Fitting an antibody to a charged surface of ribosomal protein eL22

A protein surface rich in charges poses a difficult problem for a binder, because every polar group that is buried gives up water and needs a partner in return. The site studied here, on large ribosomal subunit protein eL22 of bony vertebrates, mixes acidic and basic side chains with exposed backbone and a few hydrophobic groups, spread over helices, strands and loops.

The target sequence was: MKQVLKFTLDCTHPVEDGIMDAANFEQFLQERIKVNGKAGNLGGGVVTIERSKSKITVTSEVPFSKRYLKYLTKKYLKKNNLRDWLRVVANSKESYELRYFQINQDEEEEEEED

The starting binder was an antibody Fv with these heavy and light chains: VH: DVQLQESGPSLVKPSQTLSLTCSVTGDTIKVKLLSWIRKFPGNRLEYMGYVNIIGQKFYNPSLKSRISITRDTSKNQYYLDLNSVTTEDTATYYCANLYRGYWGQGTLVTVSA VL: DIVLTQSPATLSVTPGNSVSLSCRASQSIYDQLHWYQQKSHESPRLLIKFADERFSGIPSRFSGSGSGTDFTLSINSVETEDFGMYFCQQDYQQPLTFGGGTKLEIK

Predicted starting complex, target first:
């Protein structure tokens, strides 16, 4: 029996402030998520992406790691010139949040539990 | 607190350019995106476009190349230019930060010969 | 463009009674639907974000529900200050669009 994996990224701050387009990010994930080495079709539906409020949820019937979501999110931030503004922070075993950098802090390496 | 205030002429002749300024005062760091919206006679609202703090812009395709939205970060001011206006551009113009619920008071611009 | 259709166009109500205002989207927009109130000579006032989240400072008599294409704004026990125009607005995709509005007036 397959386990369903569900990971959420909370984009409330940047979306609410209008510096991140949630629809654009959803499309980026649809194009970049690879299933069996192939991107662009979400494995024919074994991976789904949904938006609710300012949150993006990825649901997967196949192996999909929380770190993979973080990796893709960082790629998106870099592509859209947002890396100086936002970092990806874990706030639970199954979720991340986008937070603004604090002015006087260096970027930290993130510790995660898998 | 954030306050938004639209300013500019209330009467513009057809074929000219409508130019408006939105001044942002108070806690200005909270305004990272500025949108322009207009309300026509008859209560129809139209989203015109935005500019954000990193310089990204969006213009409603209905306005095509007639619209320009710009900002001056040192003055906390945002500008709307709508060129080649007609009487159908008569409306009340608002600047707003929609996500935070900040709206200016609106300024009526009449396009008339 | 996503079309938002509000009904009814005008809703007459006696203060103290409750009402529901409808907004229908031409395609699914998830919960990306917001409600505004606009009184005469005032700017729009944000009431509800994301279909059901009451904005800060909005009285609890205002509530929203729905997802996908069908959305409802409910006003429980309408007060005299509630009369005016109500607009729904979507931000699922650009360009952002507004509904045509519902006028809430005294019966």
């Amino acid at each position: 029996m397959k386990q369903v994996l569900k990971f959420t990224l909370d984009c409330t701050h940047p979306v609410e402030d209008g510096i991140m387009d949630a629809a654009n990010f959803e499309q980026f994930l649809q194009e970049r998520i690879k299933v069996n080495g192939k991107a662009g079709n979400l494995g024919g539906g074994v991976v789904t992406i949904e938006r609710s409020k300012s949150k993006i949820t990825v649901t997967s019937e196949v192996p999909f790691s929380k770190r993979y979501l973080k990796y893709l999110t960082k790629k998106y931030l870099k592509k859209n010139n947002l890396r100086d503004w936002l970092r990806v922070v874990a706030n639970s075993k199954e979720s991340y949040e986008l937070r603004y950098f604090q002015i006087n802090q260096d970027e930290e390496e993130e510790e995660e539990e898998d | 607190d954030v306050q938004l205030q639209e300013s500019g002429p209330s009467l513009v002749k057809p074929s000219q350019t409508l130019s408006l300024t939105c001044s942002v005062t108070g806690d200005t760091i909270k305004v990272k995106l500025l949108s322009w919206i207009r309300k026509f006679p008859g209560n129809r609202l139209e989203y015109m476009g935005y500019v954000n703090i990193i310089g990204q812009k969006f213009y409603n395709p209905s306005l095509k190349s007639r619209i320009s939205i710009t900002r001056d970060t040192s003055k906390n001011q945002y500008y709307l230019d709508l060129n080649s206006v007609t009487t159908e551009d008569t409306a009340t113009y608002y600047c707003a930060n929609l996500y935070r619920g900040y709206w200016g008071q609106g300024t009526l611009v009449t396009v008339s010969a | 463009d996503i079309v938002l259709t509000q009904s009814p166009a005008t809703l007459s109500v006696t203060p103290g009674n409750s009402v529901s205002l409808s907004c229908r989207a031409s395609q699914s927009i998830y919960d990306q639907l917001h409600w505004y109130q606009q009184k005469s000579h005032e700017s729009p006032r944000l009431l509800i974000k994301f279909a059901d989240e009451r904005f800060s400072g909005i009285p609890s008599r205002f509530s929203g529900s729905g997802s996908g294409t069908d959305f409802t704004l409910s006003i429980n026990s309408v007060e005299t200050e509630d009369f005016g125009m109500y607009f729904c607005q979507q931000d699922y995709q650009q360009p952002l669009t507004f509904g045509g509005g519902t006028k809430l007036e005294i019966k």

All structures, and the effect of every sequence change, were computed rather than measured. Residues are numbered sequentially along each chain, not by an antibody convention. Each trial was compared with the parent sequence, the best design up to that point.

In the starting model, the heavy chain lay against the target's Val15 to Gly18 and Trp85. The light chain's complementarity-determining regions (CDRs) met the target's Arg51, Ser52 and Lys53.

The first trial, light Phe50Glu in CDR-L2, was predicted to be very harmful. The phenylalanine had packed against the target's Lys53 and hydrogen-bonded to it through its own backbone, whereas the variant could not be placed reliably on the target. Glutamate might seem a natural partner for lysine, but light Asp52 and Glu53 already formed salt bridges to it. Another acid probably crowded like charges together while removing a cover for the lysine's hydrocarbon stem.

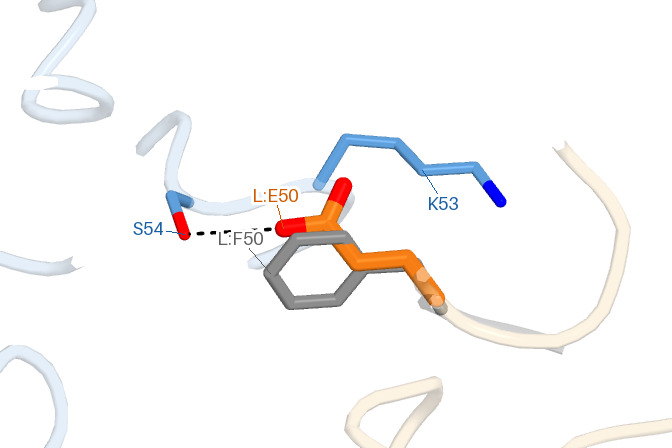
Light Phe50Glu near target Lys53 and Ser54, with the old side chain gray, the new one orange and target residues blue. Throughout, dashed lines are the polar contacts of just the one model drawn; some don't hold up in repeat predictions, and the text doesn't count them.

Heavy Ile53Phe, in CDR-H2, was predicted to boost binding and became the parent sequence. Isoleucine had packed only on the target's Trp85, while phenylalanine also reached its Asp17, Ile19 and Tyr100. Heavy Asn52 and Ile54 gained contact with target Ile19, and heavy Leu33 with target Asp17. The larger ring seems to have filled out a hydrophobic cluster, outweighing the loss of a salt bridge between heavy Arg100 and target Asp17.

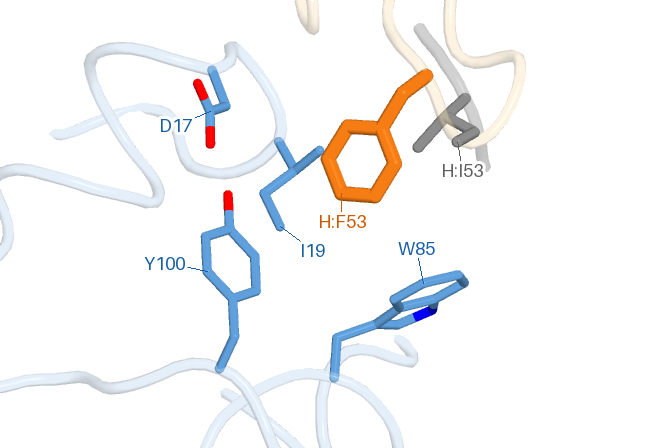
Heavy Ile53Phe with target Asp17, Ile19, Trp85 and Tyr100.

The next trial combined heavy Leu33Val + light Leu96Phe, in CDR-H1 and CDR-L3. It ranked higher, and both mutations were kept. Valine packed on the target's Asp17 and Gly18 just as leucine had, and light position 96 made no consistent target contact with either side chain. Further away, light Tyr30 gained packing on target Glu26. The loops may have settled differently, but the credit cannot be assigned to either mutation.

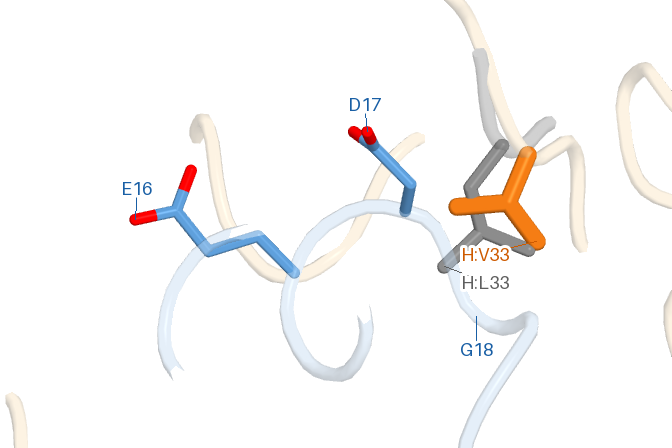
Heavy Leu33Val beside target Glu16, Asp17 and Gly18.

With heavy Phe53Tyr, predicted binding was much weaker. Tyrosine still packed on the target's Trp85 and Tyr100 but no longer on Ile19, and light Tyr30 lost its contacts with target Ile49 and Glu50. A hydroxyl is costly to bury without a partner, and here it may have displaced the ring enough to disturb the light chain's fit as well. Phenylalanine stayed.

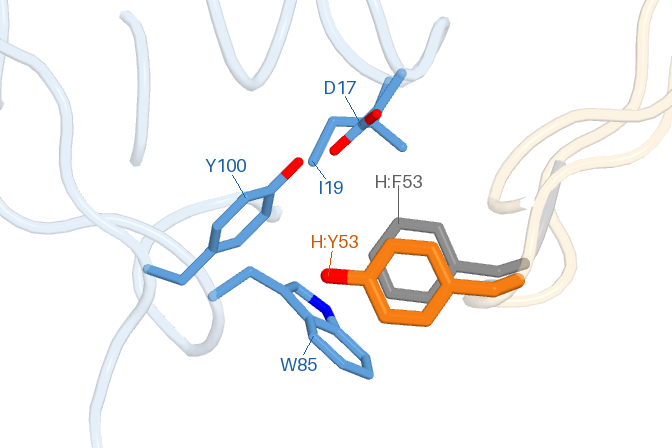
Heavy Phe53Tyr with target Asp17, Ile19, Trp85 and Tyr100.

Light Tyr30Gln, in CDR-L1, was predicted to diminish binding. The tyrosine had packed on the target's Glu26, Glu50 and Arg51, with hydrogen bonds to Glu26 and the backbone of Ile49. Glutamine only grazed target Glu26 and Arg51, and heavy Val33 lost its packing on target Gly18. The flexible amide apparently did not reproduce the ring's contacts or establish useful ones of its own.

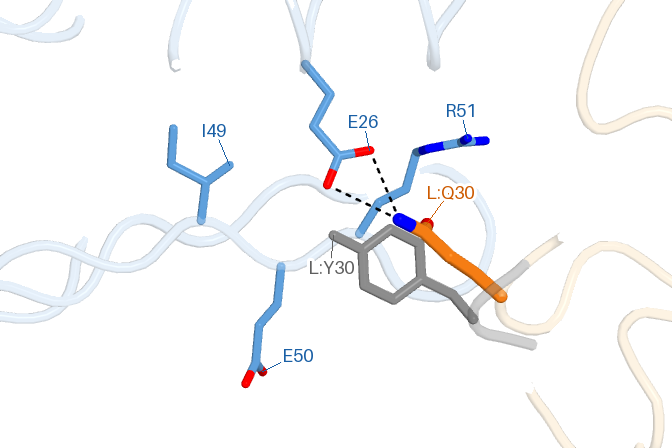
Light Tyr30Gln with target Glu26, Ile49, Glu50 and Arg51.

Heavy Ile54Lys, in CDR-H2, ranked far lower. Isoleucine had packed on the target's Ile19 and Trp85, and lysine kept only the latter. Its neighbor, heavy Phe53, also lost contact with target Tyr100. Although light Asp31 gained a salt bridge to target Lys53, this evidently did not compensate for exchanging a branched hydrocarbon for a charge in the hydrophobic cluster.

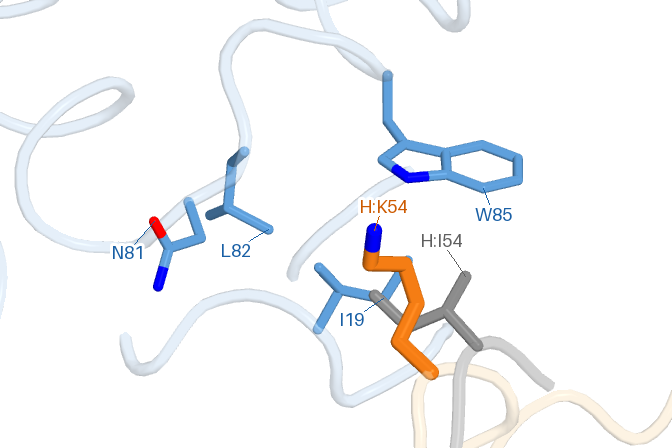
Heavy Ile54Lys with target Ile19, Asn81, Leu82 and Trp85.

The CDR-L1 pair light Asp31Ser + Gln32Arg was predicted to weaken binding greatly. In the parent sequence, both residues hydrogen-bonded to the backbone of target Lys53, and the aspartate also bonded to target Ser52 and packed on both. The variant had no dependable bound arrangement. Removing an acid and adding a base beside the target's Arg51 and Lys53 plausibly caused repulsion, though the two effects were not separated.

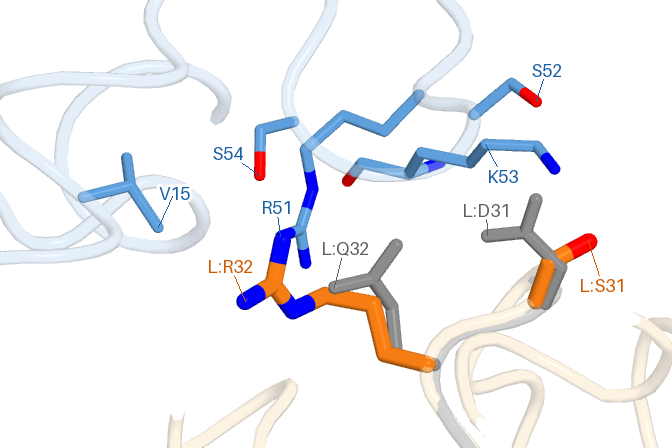
Light Asp31Ser + Gln32Arg laid onto the parent's pose, near target Arg51, Ser52, Lys53 and Ser54.

Light Phe50Glu was then tried in the current parent sequence, where it ranked far lower. The ring had still been packing on target Lys53, and once again the model found no convincing placement without it. The gains made since the first trial did not rescue this mutation.

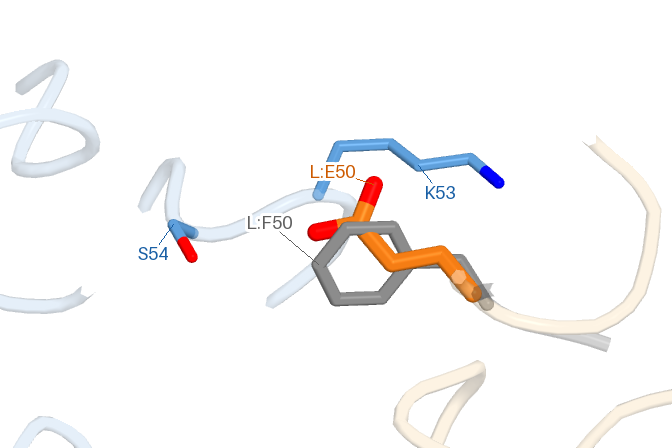
Light Phe50Glu beside target Lys53 and Ser54.

For light Asp31Lys + Tyr92Asn, in CDR-L1 and CDR-L3, predicted binding was weaker. Lysine packed on target Lys53 but lost the aspartate's hydrogen bonds. Asparagine hydrogen-bonded to target Arg51, replacing the tyrosine's packing and backbone bond, and light Tyr30 lost its bond to the backbone of target Ile49. Placing one lysine against another is a plausible cause, but either mutation could have contributed.

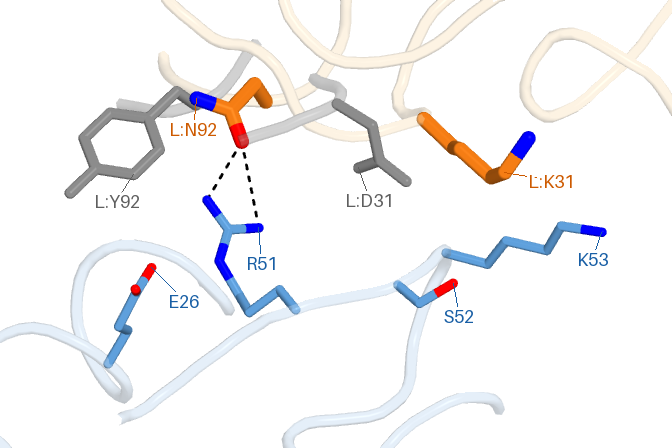
Light Asp31Lys + Tyr92Asn with target Glu26, Arg51, Ser52 and Lys53.

Light Tyr30Ser + Gln93Thr, in CDR-L1 and CDR-L3, was predicted to be very harmful. Serine exchanged the tyrosine's broad contacts for a hydrogen bond to the backbone of target Arg51, while threonine, like the glutamine before it, only brushed target Ala23. Light Asp31 and Gln32 both lost their bonds to the backbone of target Lys53. This loosening of CDR-L1 may explain the result, although it cannot be traced to one mutation.

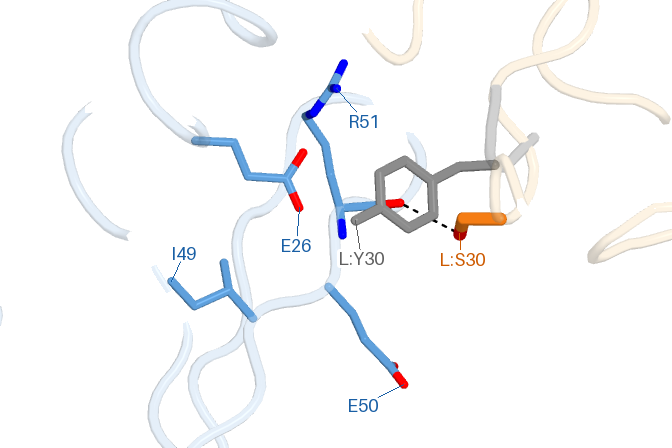
Light Tyr30Ser with target Glu26, Ile49, Glu50 and Arg51.

Light Asp91Ser, in CDR-L3, was predicted to be helpful and was carried forward. The aspartate had made no lasting target contact, and serine came only marginally within reach of target Arg51. Meanwhile, light Phe50 regained its backbone hydrogen bond to target Lys53. The benefit was probably indirect, perhaps from removing a charge that had no partner on the target.

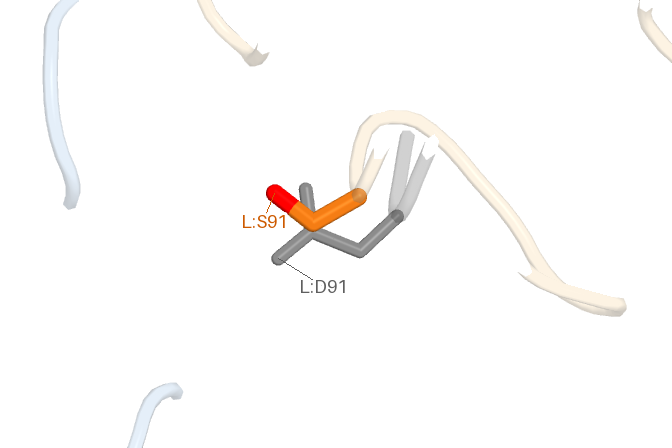
Light Asp91Ser, with no target residue close enough to be drawn.

Heavy Ile29Ser, in CDR-H1, left the ranking about the same. Neither side chain made steady contact with the target, which is consistent with the lack of effect. The parent sequence kept its isoleucine.

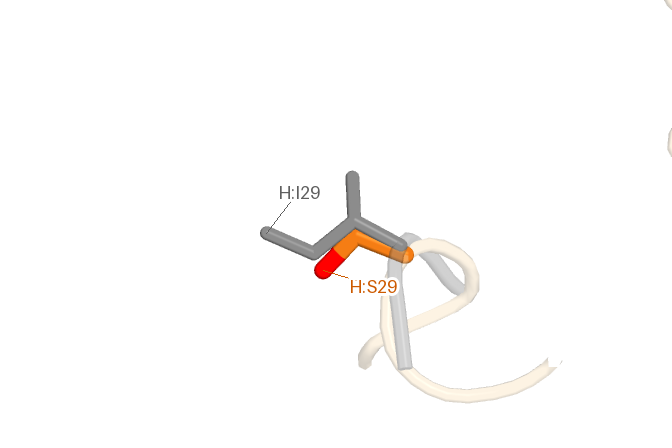
Heavy Ile29Ser, with no target residue near enough to be drawn.

Heavy Tyr99Phe + light Gln32Asn, in CDR-H3 and CDR-L1, ranked lower. Phenylalanine packed on target Glu16 as tyrosine had. The shorter asparagine lost the glutamine's bond to the backbone of target Lys53 and merely skimmed target Arg51. Heavy Lys32 gained packing on target Tyr100, while light Tyr30 lost packing on target Glu26. The shortened amide is a reasonable suspect, but the missing hydroxyl may also have mattered.

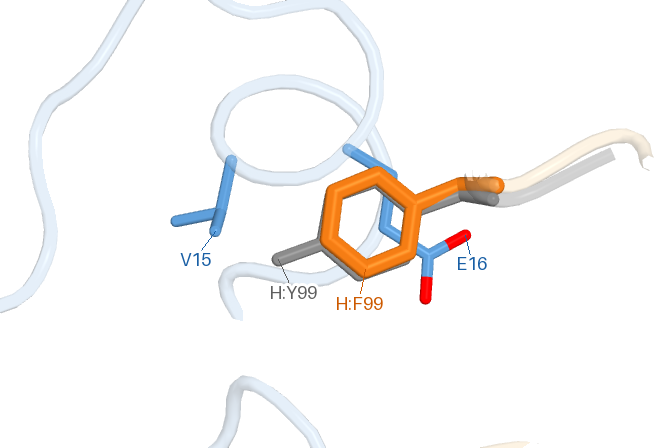
Heavy Tyr99Phe beside target Val15 and Glu16.

Predicted binding fell sharply with light Tyr92Trp. Tryptophan still packed on target Arg51, but the binder's backbone hydrogen bond to that residue disappeared. Light Tyr30 also lost its bond to target Glu26 and its packing on target Glu26 and Glu50. The bulky indole seems to have pushed the neighboring contacts out of alignment.

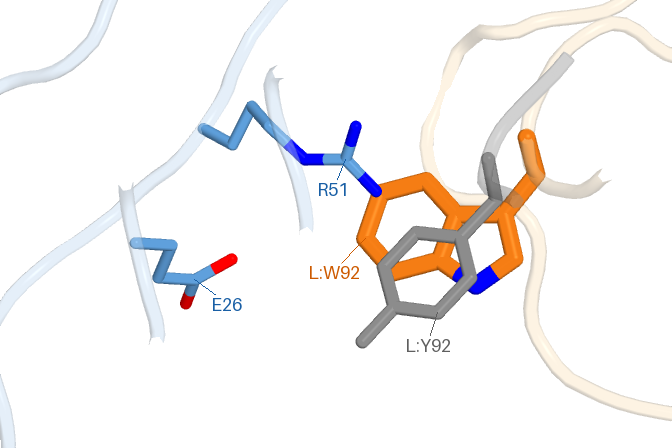
Light Tyr92Trp with target Glu26 and Arg51.

Light Tyr92Ser was predicted to be harmless, though not an improvement, and was not adopted. Serine gave up the packing on target Arg51 but preserved the backbone hydrogen bond and added another bond to the same residue. Both the tryptophan and asparagine variants had lacked that backbone bond, suggesting that it mattered more than an aromatic ring here.

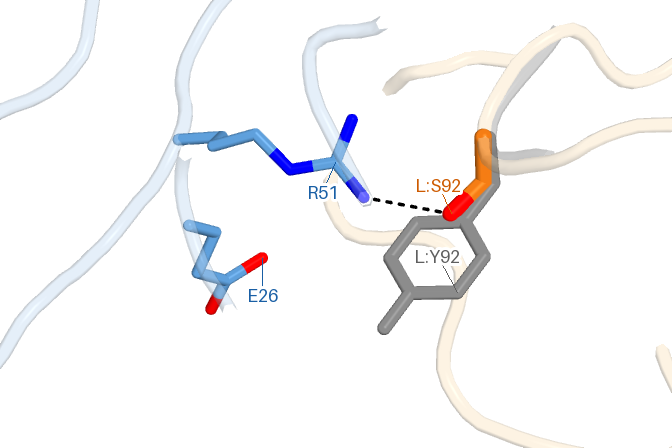
Light Tyr92Ser with target Glu26 and Arg51.

Heavy Arg100Lys, in CDR-H3, made little difference to predicted binding. The arginine, having lost its early salt bridge, had no steady target contact, and lysine made none either. The exchange preserved the charge, and the parent sequence was retained.

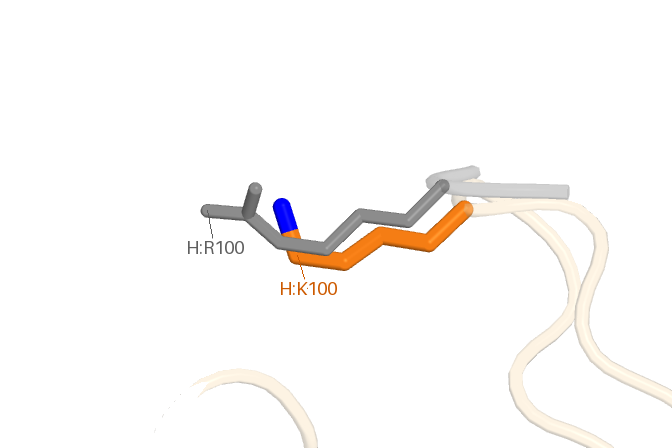
Heavy Arg100Lys, with no target residue close enough to be drawn.

Light Tyr30Ser + Asp52Ser, in CDR-L1 and CDR-L2, ranked about level with the parent sequence and was not kept. Light Ser30 again bonded to the backbone of target Arg51 in place of the tyrosine's contacts. The salt bridge from light Asp52 to target Lys53 vanished, as did light Phe50's backbone bond. These losses do not explain the neutral result. Unlike the earlier Tyr30Ser variant, this one kept the bonds from light Asp31 and Gln32 to the target backbone, but both the accompanying mutation and the parent sequence differed.

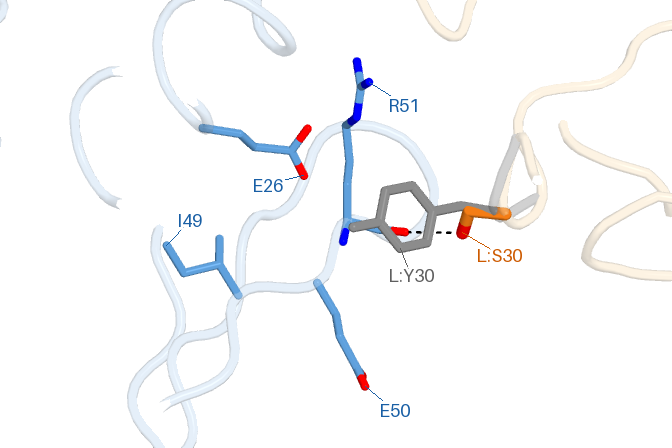
Light Tyr30Ser with target Glu26, Ile49, Glu50 and Arg51.

Heavy Tyr99Arg was predicted to diminish binding. Arginine packed on target Glu16, as tyrosine had, but formed no salt bridge despite the opposite charges. It may have paid for shedding water without gaining an ion pair, though the contacts alone do not account for the decline.

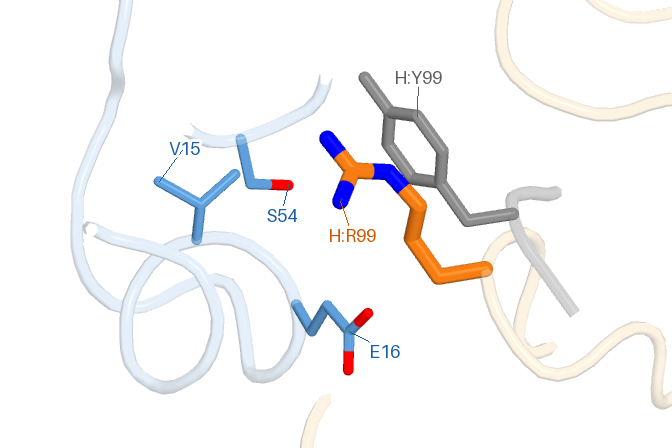
Heavy Tyr99Arg with target Val15, Glu16 and Ser54.

The best design carried heavy Leu33Val + Ile53Phe and light Asp91Ser + Leu96Phe. It ranked far higher than the starting antibody, and its interface was predicted with confidence.

Its sequence was: VH: DVQLQESGPSLVKPSQTLSLTCSVTGDTIKVKVLSWIRKFPGNRLEYMGYVNFIGQKFYNPSLKSRISITRDTSKNQYYLDLNSVTTEDTATYYCANLYRGYWGQGTLVTVSA VL: DIVLTQSPATLSVTPGNSVSLSCRASQSIYDQLHWYQQKSHESPRLLIKFADERFSGIPSRFSGSGSGTDFTLSINSVETEDFGMYFCQQSYQQPFTFGGGTKLEIK

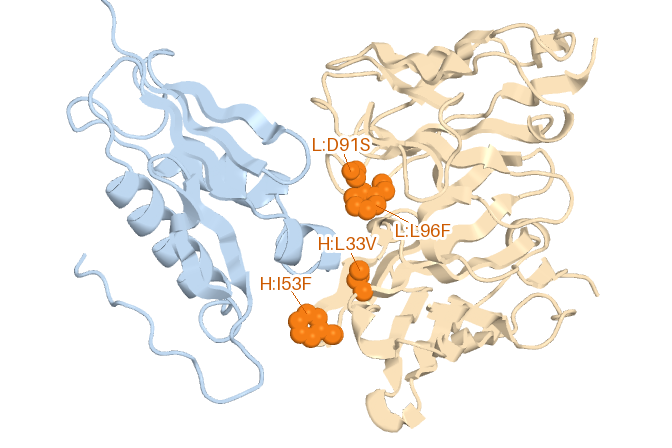
The final complex, with the target pale blue, the binder pale orange and side chains that differ from the start shown as orange spheres.

The predictions favor a binder that treats this site as two chemically different regions. Against the target's Ile19, Trp85 and Tyr100, they favor nonpolar side chains, with phenylalanine at heavy 53 and isoleucine at heavy 54, and disfavor a hydroxyl at the former or a lysine at the latter. Nearby, heavy Val33 and Asn52 fit against target Gly18, and tyrosine at heavy 99 is preferred to arginine against target Glu16.

Along the target's Arg51 to Lys53, the predictions favor hydrogen bonds from light Asp31 and Gln32, although these residues were changed only in combinations, and a ring at light 50 to pack on the lysine. Light 92 accepts tyrosine or serine, both of which preserve its backbone bond, and light 91 does better with serine than aspartate. Tyrosine at light 30 gives broad contact but was dispensable in one context. The changes to avoid are glutamate at light 50, tryptophan at light 92 and, probably, positive charge at light 31 or 32. An opposite charge on the target was not in itself enough to justify a charged side chain where nonpolar packing already served.